Mutating an antibody Fv against the ubiquitin-like domain of Dph1

The target was the ubiquitin-like domain of deubiquitination-protection protein Dph1 from Schizosaccharomyces pombe: MTNISLTIKAANDQKYAVTVDSESSVLALKEAIAPVADIEKERQRLIYAGRVLKDEESLKTYKIQDGHSIHLVKTLGQ

The starting antibody had these heavy and light variable domains: VH: EVQLVQSGAEVKKPGESLKISCKGSGYTFTDGFIGWVRQMPGKGLEWMGIIDPDKGLTRYSPSFQGQVTISADKSISTAYLQWSSLKASDTAMYYCARVQFIPSYWYFDIWGQGTMVTVSS VL: DIQMTQSPSTLSASVGDRVTITCRASQSISTNLAWYQQRPGKAPKLLIYKASTLQSGVPSRFSGSGSGTEFTLTISSLQPDDFATYYCQHGDVETGYATFGQGTKVEIK

This is the structural model for those sequences.
């Protein structure tokens, strides 16, 4: 419905900007991050407000809003 | 307070099965991986493996692959370490620990109190 | 596989001494190293992560340094509670494997 802009904070002080629908799932956010950060979605561990974001939840579940920052840490692959 | 509480000491005979547990509290259990570490009497720490309790993904040390099974039940915030047939050489202290990931590596931030397993005839 | 070698294996020291423990990795791990303390009969406790970052609640007399293949843990003024065994450790994100050093026991002189 409405697009939001998020800052993805990664290793080595790297920052990436992504834009997603405010109604997006965490999985959809990871799909948007993958080409920008060059990290496949299965290896993305997203952290916001001390919580690890779960794929099946919406961004709204975590109260993620326009202009917010999310930490990205690489995790184990399949 | 963040805690990992392990099941009590075990005395077993060779050939018996065993499943020990590690229950997390004070945090969202599925937000962290759980690792298992062996310490044989008088010896150092040996990493055995880790599990993602949310997805069930495991990684085993090559030394322990096929020797133990690591599992979790996220509905009760519990991870498990399991043997199908114990050996006397399995006599050791076993710790669970919570894994933290940061860019480029991971480490153990919170440890359980340990479970002593004694296997003797 | 990355191997972690600590030195010395054992050291004797008195309260008030400055103690330095070394950990060597078989290949570069950047600053990706943690230090743990294990007091006799107790579970290990995290002291330092990312080579030099002190874990919350750990006394400031503990410090860590190093990068690449060589790392040190320093206790600036040894206290009675510091007689313990210390382990270094690296957990690799690509393989998912962890390796501990063999440990350094700090004993009363």
């Amino acid at each position: 419905m409405t697009n939001i802009s998020l800052t993805i904070k990664a290793a080595n002080d790297q920052k990436y900007a992504v834009t997603v629908d405010s109604e997006s799932s965490v999985l959809a956010l990871k799909e948007a991050i993958a080409p920008v950060a060059d990290i496949e979605k299965e290896r993305q561990r997203l952290i916001y407000a001390g919580r690890v974001l779960k794929d099946e939840e919406s961004l709204k579940t975590y109260k993620i809003q326009d202009g917010h920052s999310i930490h990205l840490v690489k995790t184990l692959g399949q | 307070e963040v805690q990992l509480v392990q099941s009590g000491a075990e005395v077993k005979k060779p050939g018996e099965s065993l499943k020990i547990s590690c229950k997390g509290s004070g945090y969202t259990f599925t937000d962290g991986f759980i690792g298992w570490v062996r310490q044989m009497p008088g010896k150092g720490l040996e990493w055995m493996g880790i599990i993602d309790p949310d997805k069930g993904l495991t990684r085993y040390s090559p030394s322990f692959q096929g020797q133990v099974t690591i599992s979790a039940d996220k509905s009760i915030s519990t991870a498990y370490l399991q043997w199908s047939s114990l050996k006397a050489s399995d006599t050791a202290m076993y710790y669970c620990a919570r894994v933290q990931f940061i860019p480029s590596y991971w480490y153990f931030d919170i440890w359980g109190q340990g479970t002593m397993v004694t296997v003797s005839s | 596989d990355i191997q972690m070698t600590q030195s010395p294996s054992t050291l004797s020291a008195s309260v008030g001494d400055r103690v330095t423990i070394t950990c060597r990795a078989s290949q570069s791990i950047s600053t990706n190293l943690a230090w743990y303390q294990q007091r006799p009969g107790k579970a290990p406790k995290l002291l330092i992560y990312k080579a030099s970052t002190l874990q919350s609640g750990v006394p400031s007399r503990f410090s860590g340094s190093g990068s690449g293949t060589e790392f040190t843990l320093t206790i600036s003024s040894l206290q009675p509670d510091d007689f313990a065994t210390y382990y270094c450790q690296h957990g690799d994100v690509e393989t998912g494997y962890a390796t501990f050093g063999q440990g350094t026991k700090v004993e009363i002189k």

The site covered part of the target's sheet and the adjoining loops. Target Arg43, Arg45, Arg51, Lys54 and Lys74 supplied positive charge, while Val52 and Leu76 offered nonpolar surface. Numbering runs sequentially along each chain; antibody residues are marked heavy or light, and all others belong to the target. Every structure and binding outcome here was estimated by computation, and none was measured. Each candidate was made from, and compared with, the parent sequence, meaning the best design up to that point.

With heavy Leu57→Pro + Phe108→Leu applied, predicted binding was greatly reduced. Heavy Leu57, in CDR-H2, had rested against Leu76 and Gln78, whereas heavy Phe108 had no consistent target contact. The candidate could not be placed reliably on the target. Proline restricts the backbone and may have distorted the loop, although the two mutations were not separated.

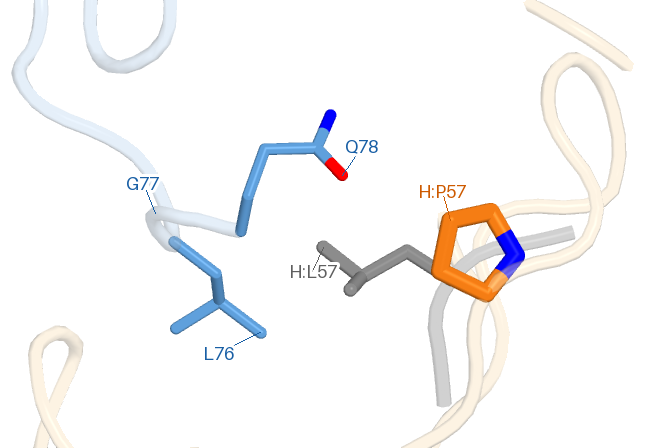
Heavy Leu57→Pro overlaid on the parent pose near Leu76, Gly77 and Gln78, with the old side chain gray, the new one orange and target residues blue. Here and below, any dashes link polar atoms that lie close in one sampled model; a bond that most other predictions lack is treated as absent in the text.

Judged against the parent sequence, the heavy Thr28→Glu + Phe101→Trp candidate had a firmer predicted hold. In CDR-H3, heavy Trp101 kept the phenylalanine's packing against Arg45, Thr75 and Leu76, reached Val73 and hydrogen-bonded to the Lys74 backbone. Heavy Pro103 also met Val73, although light Glu94 lost its salt bridge to Arg43. Heavy Glu28 only grazed Arg51, as threonine had. The larger indole, with its NH donor, was the likelier contributor, and both mutations were carried forward.

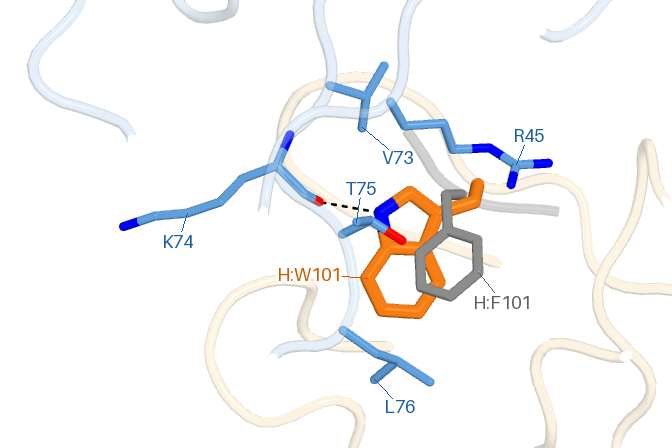
Heavy Phe101→Trp with Arg45, Val73, Lys74, Thr75 and Leu76.

Heavy Glu28→Gln + Asp31→Ser gave a large loss of predicted affinity. Heavy Asp31, in CDR-H1, had formed salt bridges with Arg51 and Lys54, lain against Val52 and hydrogen-bonded through its backbone to Arg45. No dependable pose emerged for the candidate. Removing two negative charges beside this basic patch plausibly explained the result.

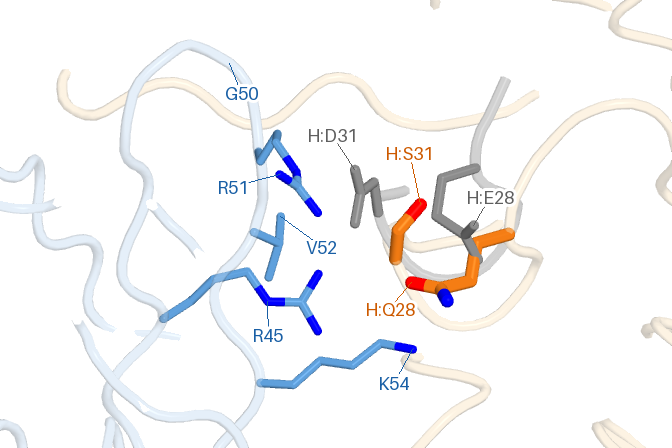
Heavy Asp31→Ser and Glu28→Gln near Arg45, Arg51, Val52 and Lys54.

With heavy Phe33→Tyr + Ser104→Gly, binding was expected to weaken. Heavy Tyr33 added a hydrogen bond to the Leu76 backbone but gave up packing against Arg45, and heavy Gly104 merely brushed Ala11. Heavy Lys55 found the Glu42 backbone, while heavy Thr30 lost its backbone hydrogen bond to Lys54 and heavy Asp31 its salt bridge to Arg51. The new hydrogen bonds apparently did not compensate for the loosening of CDR-H1.

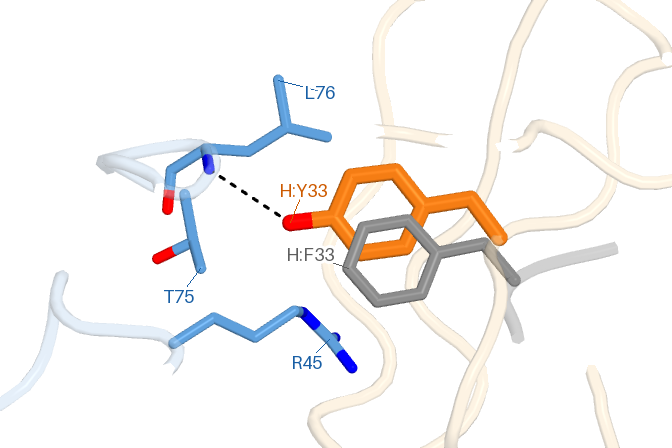
Heavy Phe33→Tyr with Arg45, Thr75 and Leu76.

The heavy Asp31→Tyr + Ile102→Glu candidate had a far looser modelled hold than the parent sequence. Its position on the target was uncertain. Tyrosine, like serine, could not replace the salt bridges of heavy Asp31, and heavy Glu102 put a charge where isoleucine had skimmed the nonpolar Val73. Either could have been costly.

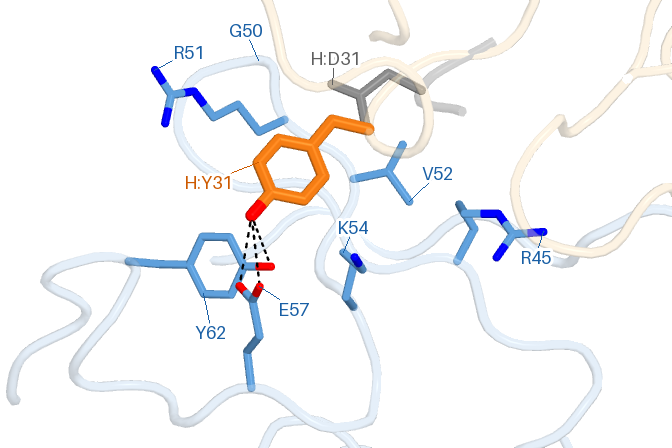
Heavy Asp31→Tyr near Arg45, Arg51, Val52 and Lys54.

For heavy Gly32→Pro + Leu57→Gln, predicted affinity fell sharply. Heavy Gln57 exchanged the leucine's packing on Leu76 and Gln78 for contact with Gly77, including a hydrogen bond to its backbone, but heavy Arg59 lost its own bond to that backbone. Heavy Pro32 lacked even the glycine's faint contact with Arg45. Nonpolar packing thus seemed to have been surrendered for no net gain in hydrogen bonding.

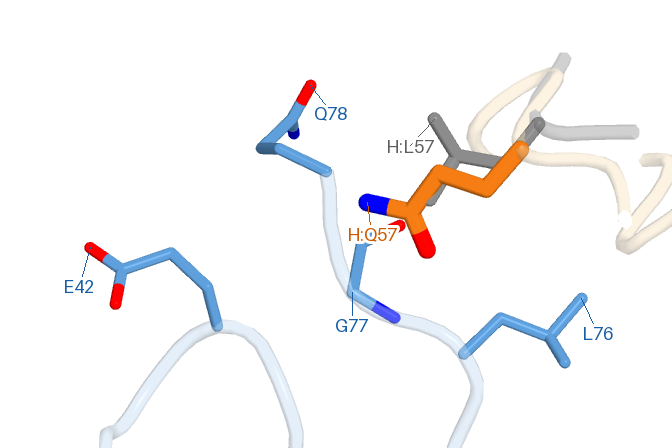
Heavy Leu57→Gln with Glu42, Leu76, Gly77 and Gln78.

With heavy Asp52→Thr + Ile102→Val in place, computed binding was much reduced. Heavy Thr52 packed against Leu76, which the aspartate had hardly reached, and heavy Val102 remained at the fringe of Val73. Heavy Asp31, however, lost its salt bridge to Arg51. The contacts at the mutated positions did not explain so large a drop, which may have been indirect.

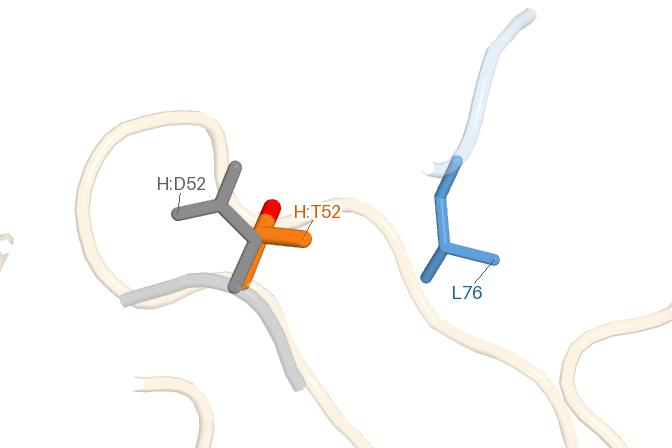
Heavy Asp52→Thr beside Leu76.

Relative to the parent sequence, heavy Arg59→His + light Val93→Ser had a much looser predicted grip. Heavy Arg59 had lain along Leu76 and hydrogen-bonded to the Gly77 backbone, while light Val93, in CDR-L3, had been just within reach of Arg43 and Lys74. The candidate adopted no convincing pose. Histidine may have been too short to do the arginine's work.

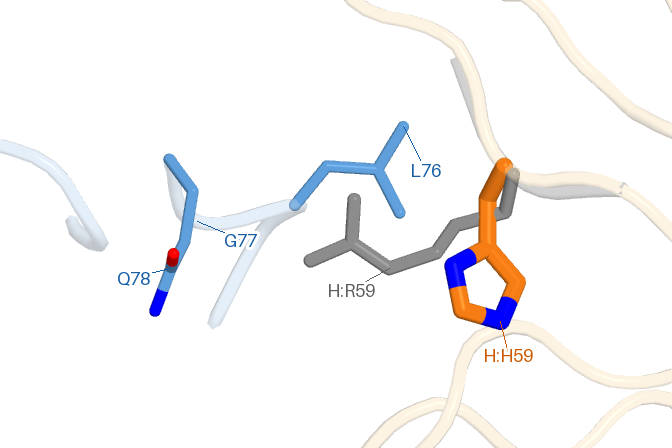
Heavy Arg59→His overlaid on the parent pose near Leu76, Gly77 and Gln78.

Heavy Trp101→Met + Ser104→Thr brought a loss of predicted affinity. Heavy Met101 retained only Val73, giving up Arg45, Thr75, Leu76 and the hydrogen bond to Lys74. Heavy Thr104 scarcely met Ala11, and light Glu94 gained packing against Lys74. A slender, flexible side chain probably could not cover the surface spanned by the indole.

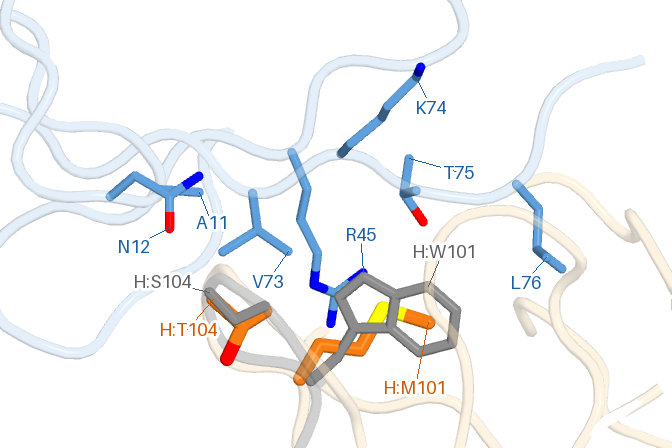
Heavy Trp101→Met and Ser104→Thr with Ala11, Arg45, Val73, Lys74, Thr75 and Leu76.

With heavy Gly32→Ile + Phe33→Trp + Arg59→Tyr applied, predicted binding was severely reduced. The model offered no trustworthy arrangement of the complex. Two adjacent CDR-H1 residues had been enlarged, including the ring that lay against Arg45 and Leu76, and the arginine that bonded to Gly77 was gone. The effect could not be assigned to any one mutation.

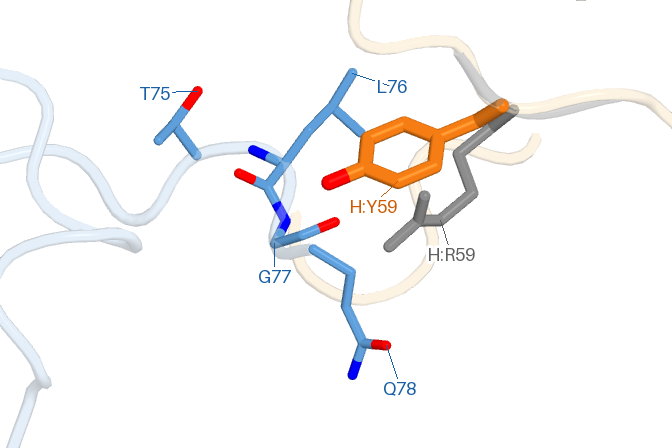
Heavy Arg59→Tyr overlaid on the parent pose near Thr75, Leu76, Gly77 and Gln78.

The heavy Thr30→Ser + Ser104→Asp candidate was predicted to hold the target more firmly than the parent sequence. Heavy Ser30 made only glancing contact with Lys54, to which threonine had hydrogen-bonded, and heavy Asp104, like the serine before it, had no stable partner. Light Glu94 regained its salt bridge to Arg43. The local contacts did not account for the gain, though extra negative charge may have suited the basic site. Both mutations were kept.

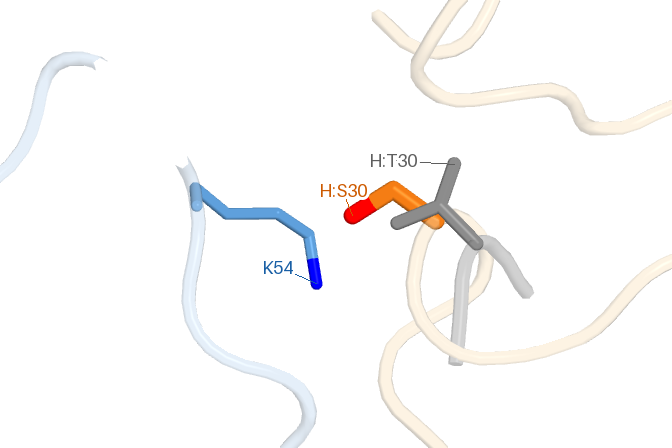
Heavy Thr30→Ser beside Lys54.

Heavy Gly32→Phe + heavy Phe108→Leu + light Gly91→Ser produced a gain in predicted affinity. The pose shifted, and heavy Phe32 packed against Gly50 and Arg51, where glycine had offered no side chain. Heavy Phe33 now lay against Arg45 and Val52. Heavy Asp31 traded its earlier contacts with those two residues for a backbone-to-backbone hydrogen bond with Val52. Neither heavy Leu108 nor light Ser91 steadily touched the target, but they may have helped by reshaping the loops. All three mutations entered the parent sequence.

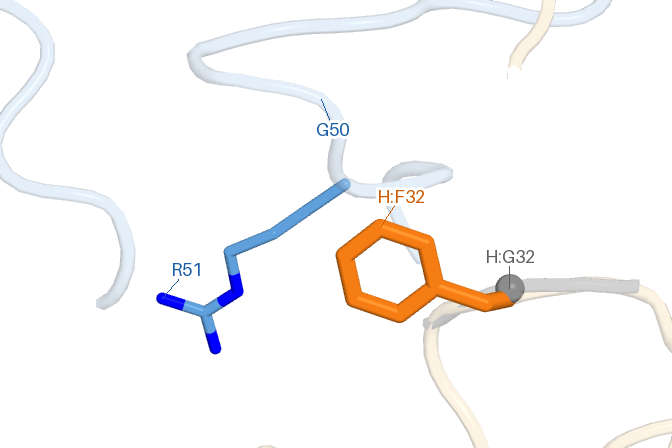
Heavy Gly32→Phe with Gly50 and Arg51, the old binder overlaid on the new pose.

With heavy Phe32→Val + light Glu94→Leu, predicted binding was roughly maintained. Heavy Val32 lost the ring's packing and only grazed Gly50. Light Leu94 packed against Thr75 and Leu76 but lacked the glutamate's salt bridge to Arg43 and its backbone hydrogen bond with Leu76. Meanwhile heavy Gln100 bonded to the Gly50 backbone and heavy Ile102 settled against His71. Gains and losses appeared to cancel, and the parent sequence stood.

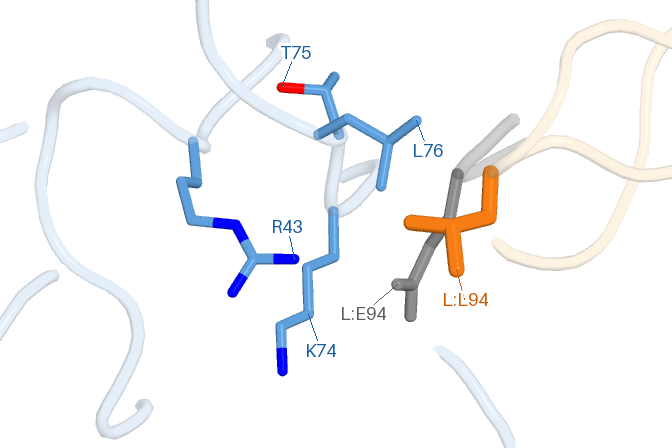
Light Glu94→Leu with Arg43, Lys74, Thr75 and Leu76.

Against the parent sequence, heavy Trp101→Gln + heavy Ile102→Thr + light Thr95→Ser had a far looser computed hold. In the shifted pose, heavy Trp101 had covered Arg45, Ile47 and Val73. Glutamine hydrogen-bonded to Arg45 and kept Val73 but left Ile47. Heavy Thr102 and light Ser95 lost marginal contacts with His71 and Leu76, respectively. Heavy Phe32 also came away from Gly50 and Arg51, as heavy Asp31 and Phe33 reverted toward their earlier contacts. Small polar side chains seemed a poor match for this largely nonpolar part of the sheet.

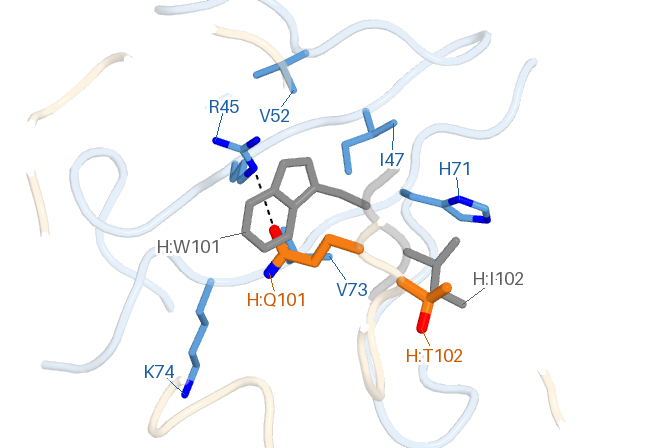
Heavy Trp101→Gln and Ile102→Thr with Arg45, Ile47, His71 and Val73.

Heavy Gln100→Ile + Trp101→Phe + Pro103→Phe led to a large loss of predicted affinity. No reliable pose was found. Heavy Gln100 had been peripheral, near Gly50, but heavy Pro103 had fitted against Ala10 and His71. Phenylalanine at heavy position 101 had allowed a pose in the starting design, so the smaller ring was probably not the whole explanation. Replacing the compact, rigid proline may have disrupted CDR-H3.

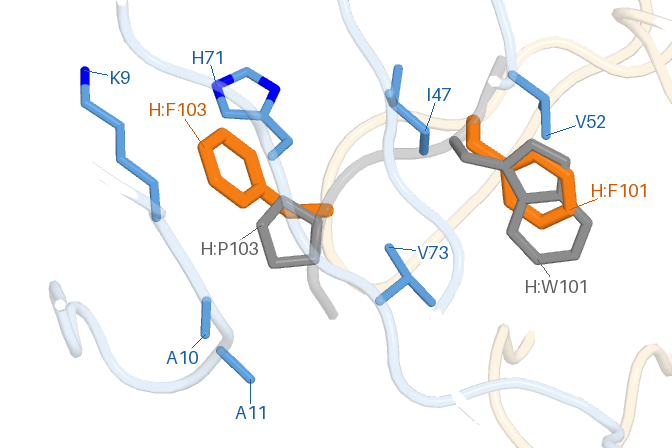
Heavy Pro103→Phe and Trp101→Phe near Ala10, Ile47, His71 and Val73.

With heavy Glu28→Gln + light Val93→Asp applied, expected binding was greatly reduced. Light Val93 had packed against Val73, whereas aspartate only skirted Lys74, and light Glu94 lost its packing on Leu76. Heavy Gln28 lost the glutamate's slight contact with Lys54. Heavy Arg59 gained packing on Leu76 and heavy Asp54 no longer crowded the like-charged Glu56, but neither sufficed. A carboxylate probably suited the surface of Val73 poorly, although neutralizing heavy Glu28 may also have mattered.

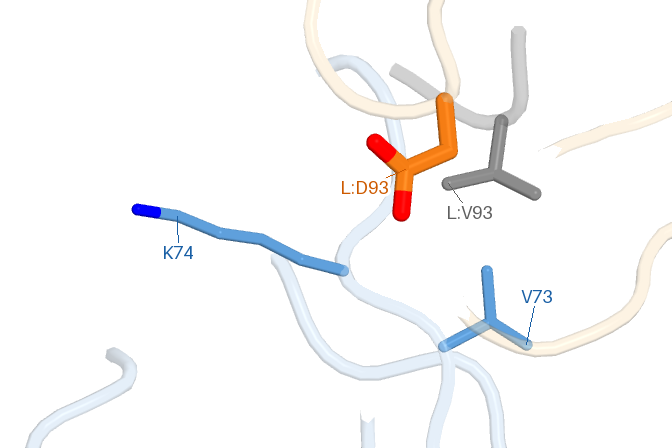
Light Val93→Asp with Val73 and Lys74.

The best design combined heavy Thr28→Glu + Thr30→Ser + Gly32→Phe + Phe101→Trp + Ser104→Asp + Phe108→Leu with light Gly91→Ser. It was predicted to bind far better than the starting antibody, and its interface was modelled with confidence. In that model, heavy Ser30 hydrogen-bonded to Lys54, and heavy Asp104 lay against Ala11 and bonded to the Asn12 backbone. Its sequence was: VH: EVQLVQSGAEVKKPGESLKISCKGSGYEFSDFFIGWVRQMPGKGLEWMGIIDPDKGLTRYSPSFQGQVTISADKSISTAYLQWSSLKASDTAMYYCARVQWIPDYWYLDIWGQGTMVTVSS VL: DIQMTQSPSTLSASVGDRVTITCRASQSISTNLAWYQQRPGKAPKLLIYKASTLQSGVPSRFSGSGSGTEFTLTISSLQPDDFATYYCQHSDVETGYATFGQGTKVEIK

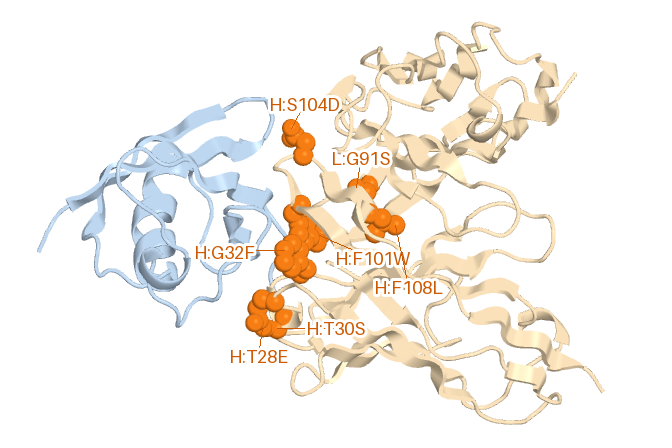
The final complex, with the target pale blue, the antibody pale orange and side chains that differ from the start as orange spheres.

The predictions favored a large aromatic residue on the target's sheet and acidic residues at its basic rim. Tryptophan at heavy 101 covered Arg45, Ile47 and Val73, supported by compact nonpolar side chains at heavy Pro103 and light Val93. Aspartate at heavy 31 paired with Arg51 and Lys54, and phenylalanines at heavy 32 and 33 covered Gly50, Arg51, Arg45 and Val52. Light Glu94 engaged Arg43 and Leu76, although a candidate with leucine there and valine at heavy 32 did about as well.

The predictions disfavored removing the charge at heavy 28 or 31, shrinking heavy Trp101, and placing polar side chains against Val73. Candidates that altered heavy Phe33, Asp52, Leu57, Arg59 or Ile102 also fared poorly, and new hydrogen bonds did not make up for lost packing. Because every candidate carried several mutations, these preferences remained inferences about individual positions.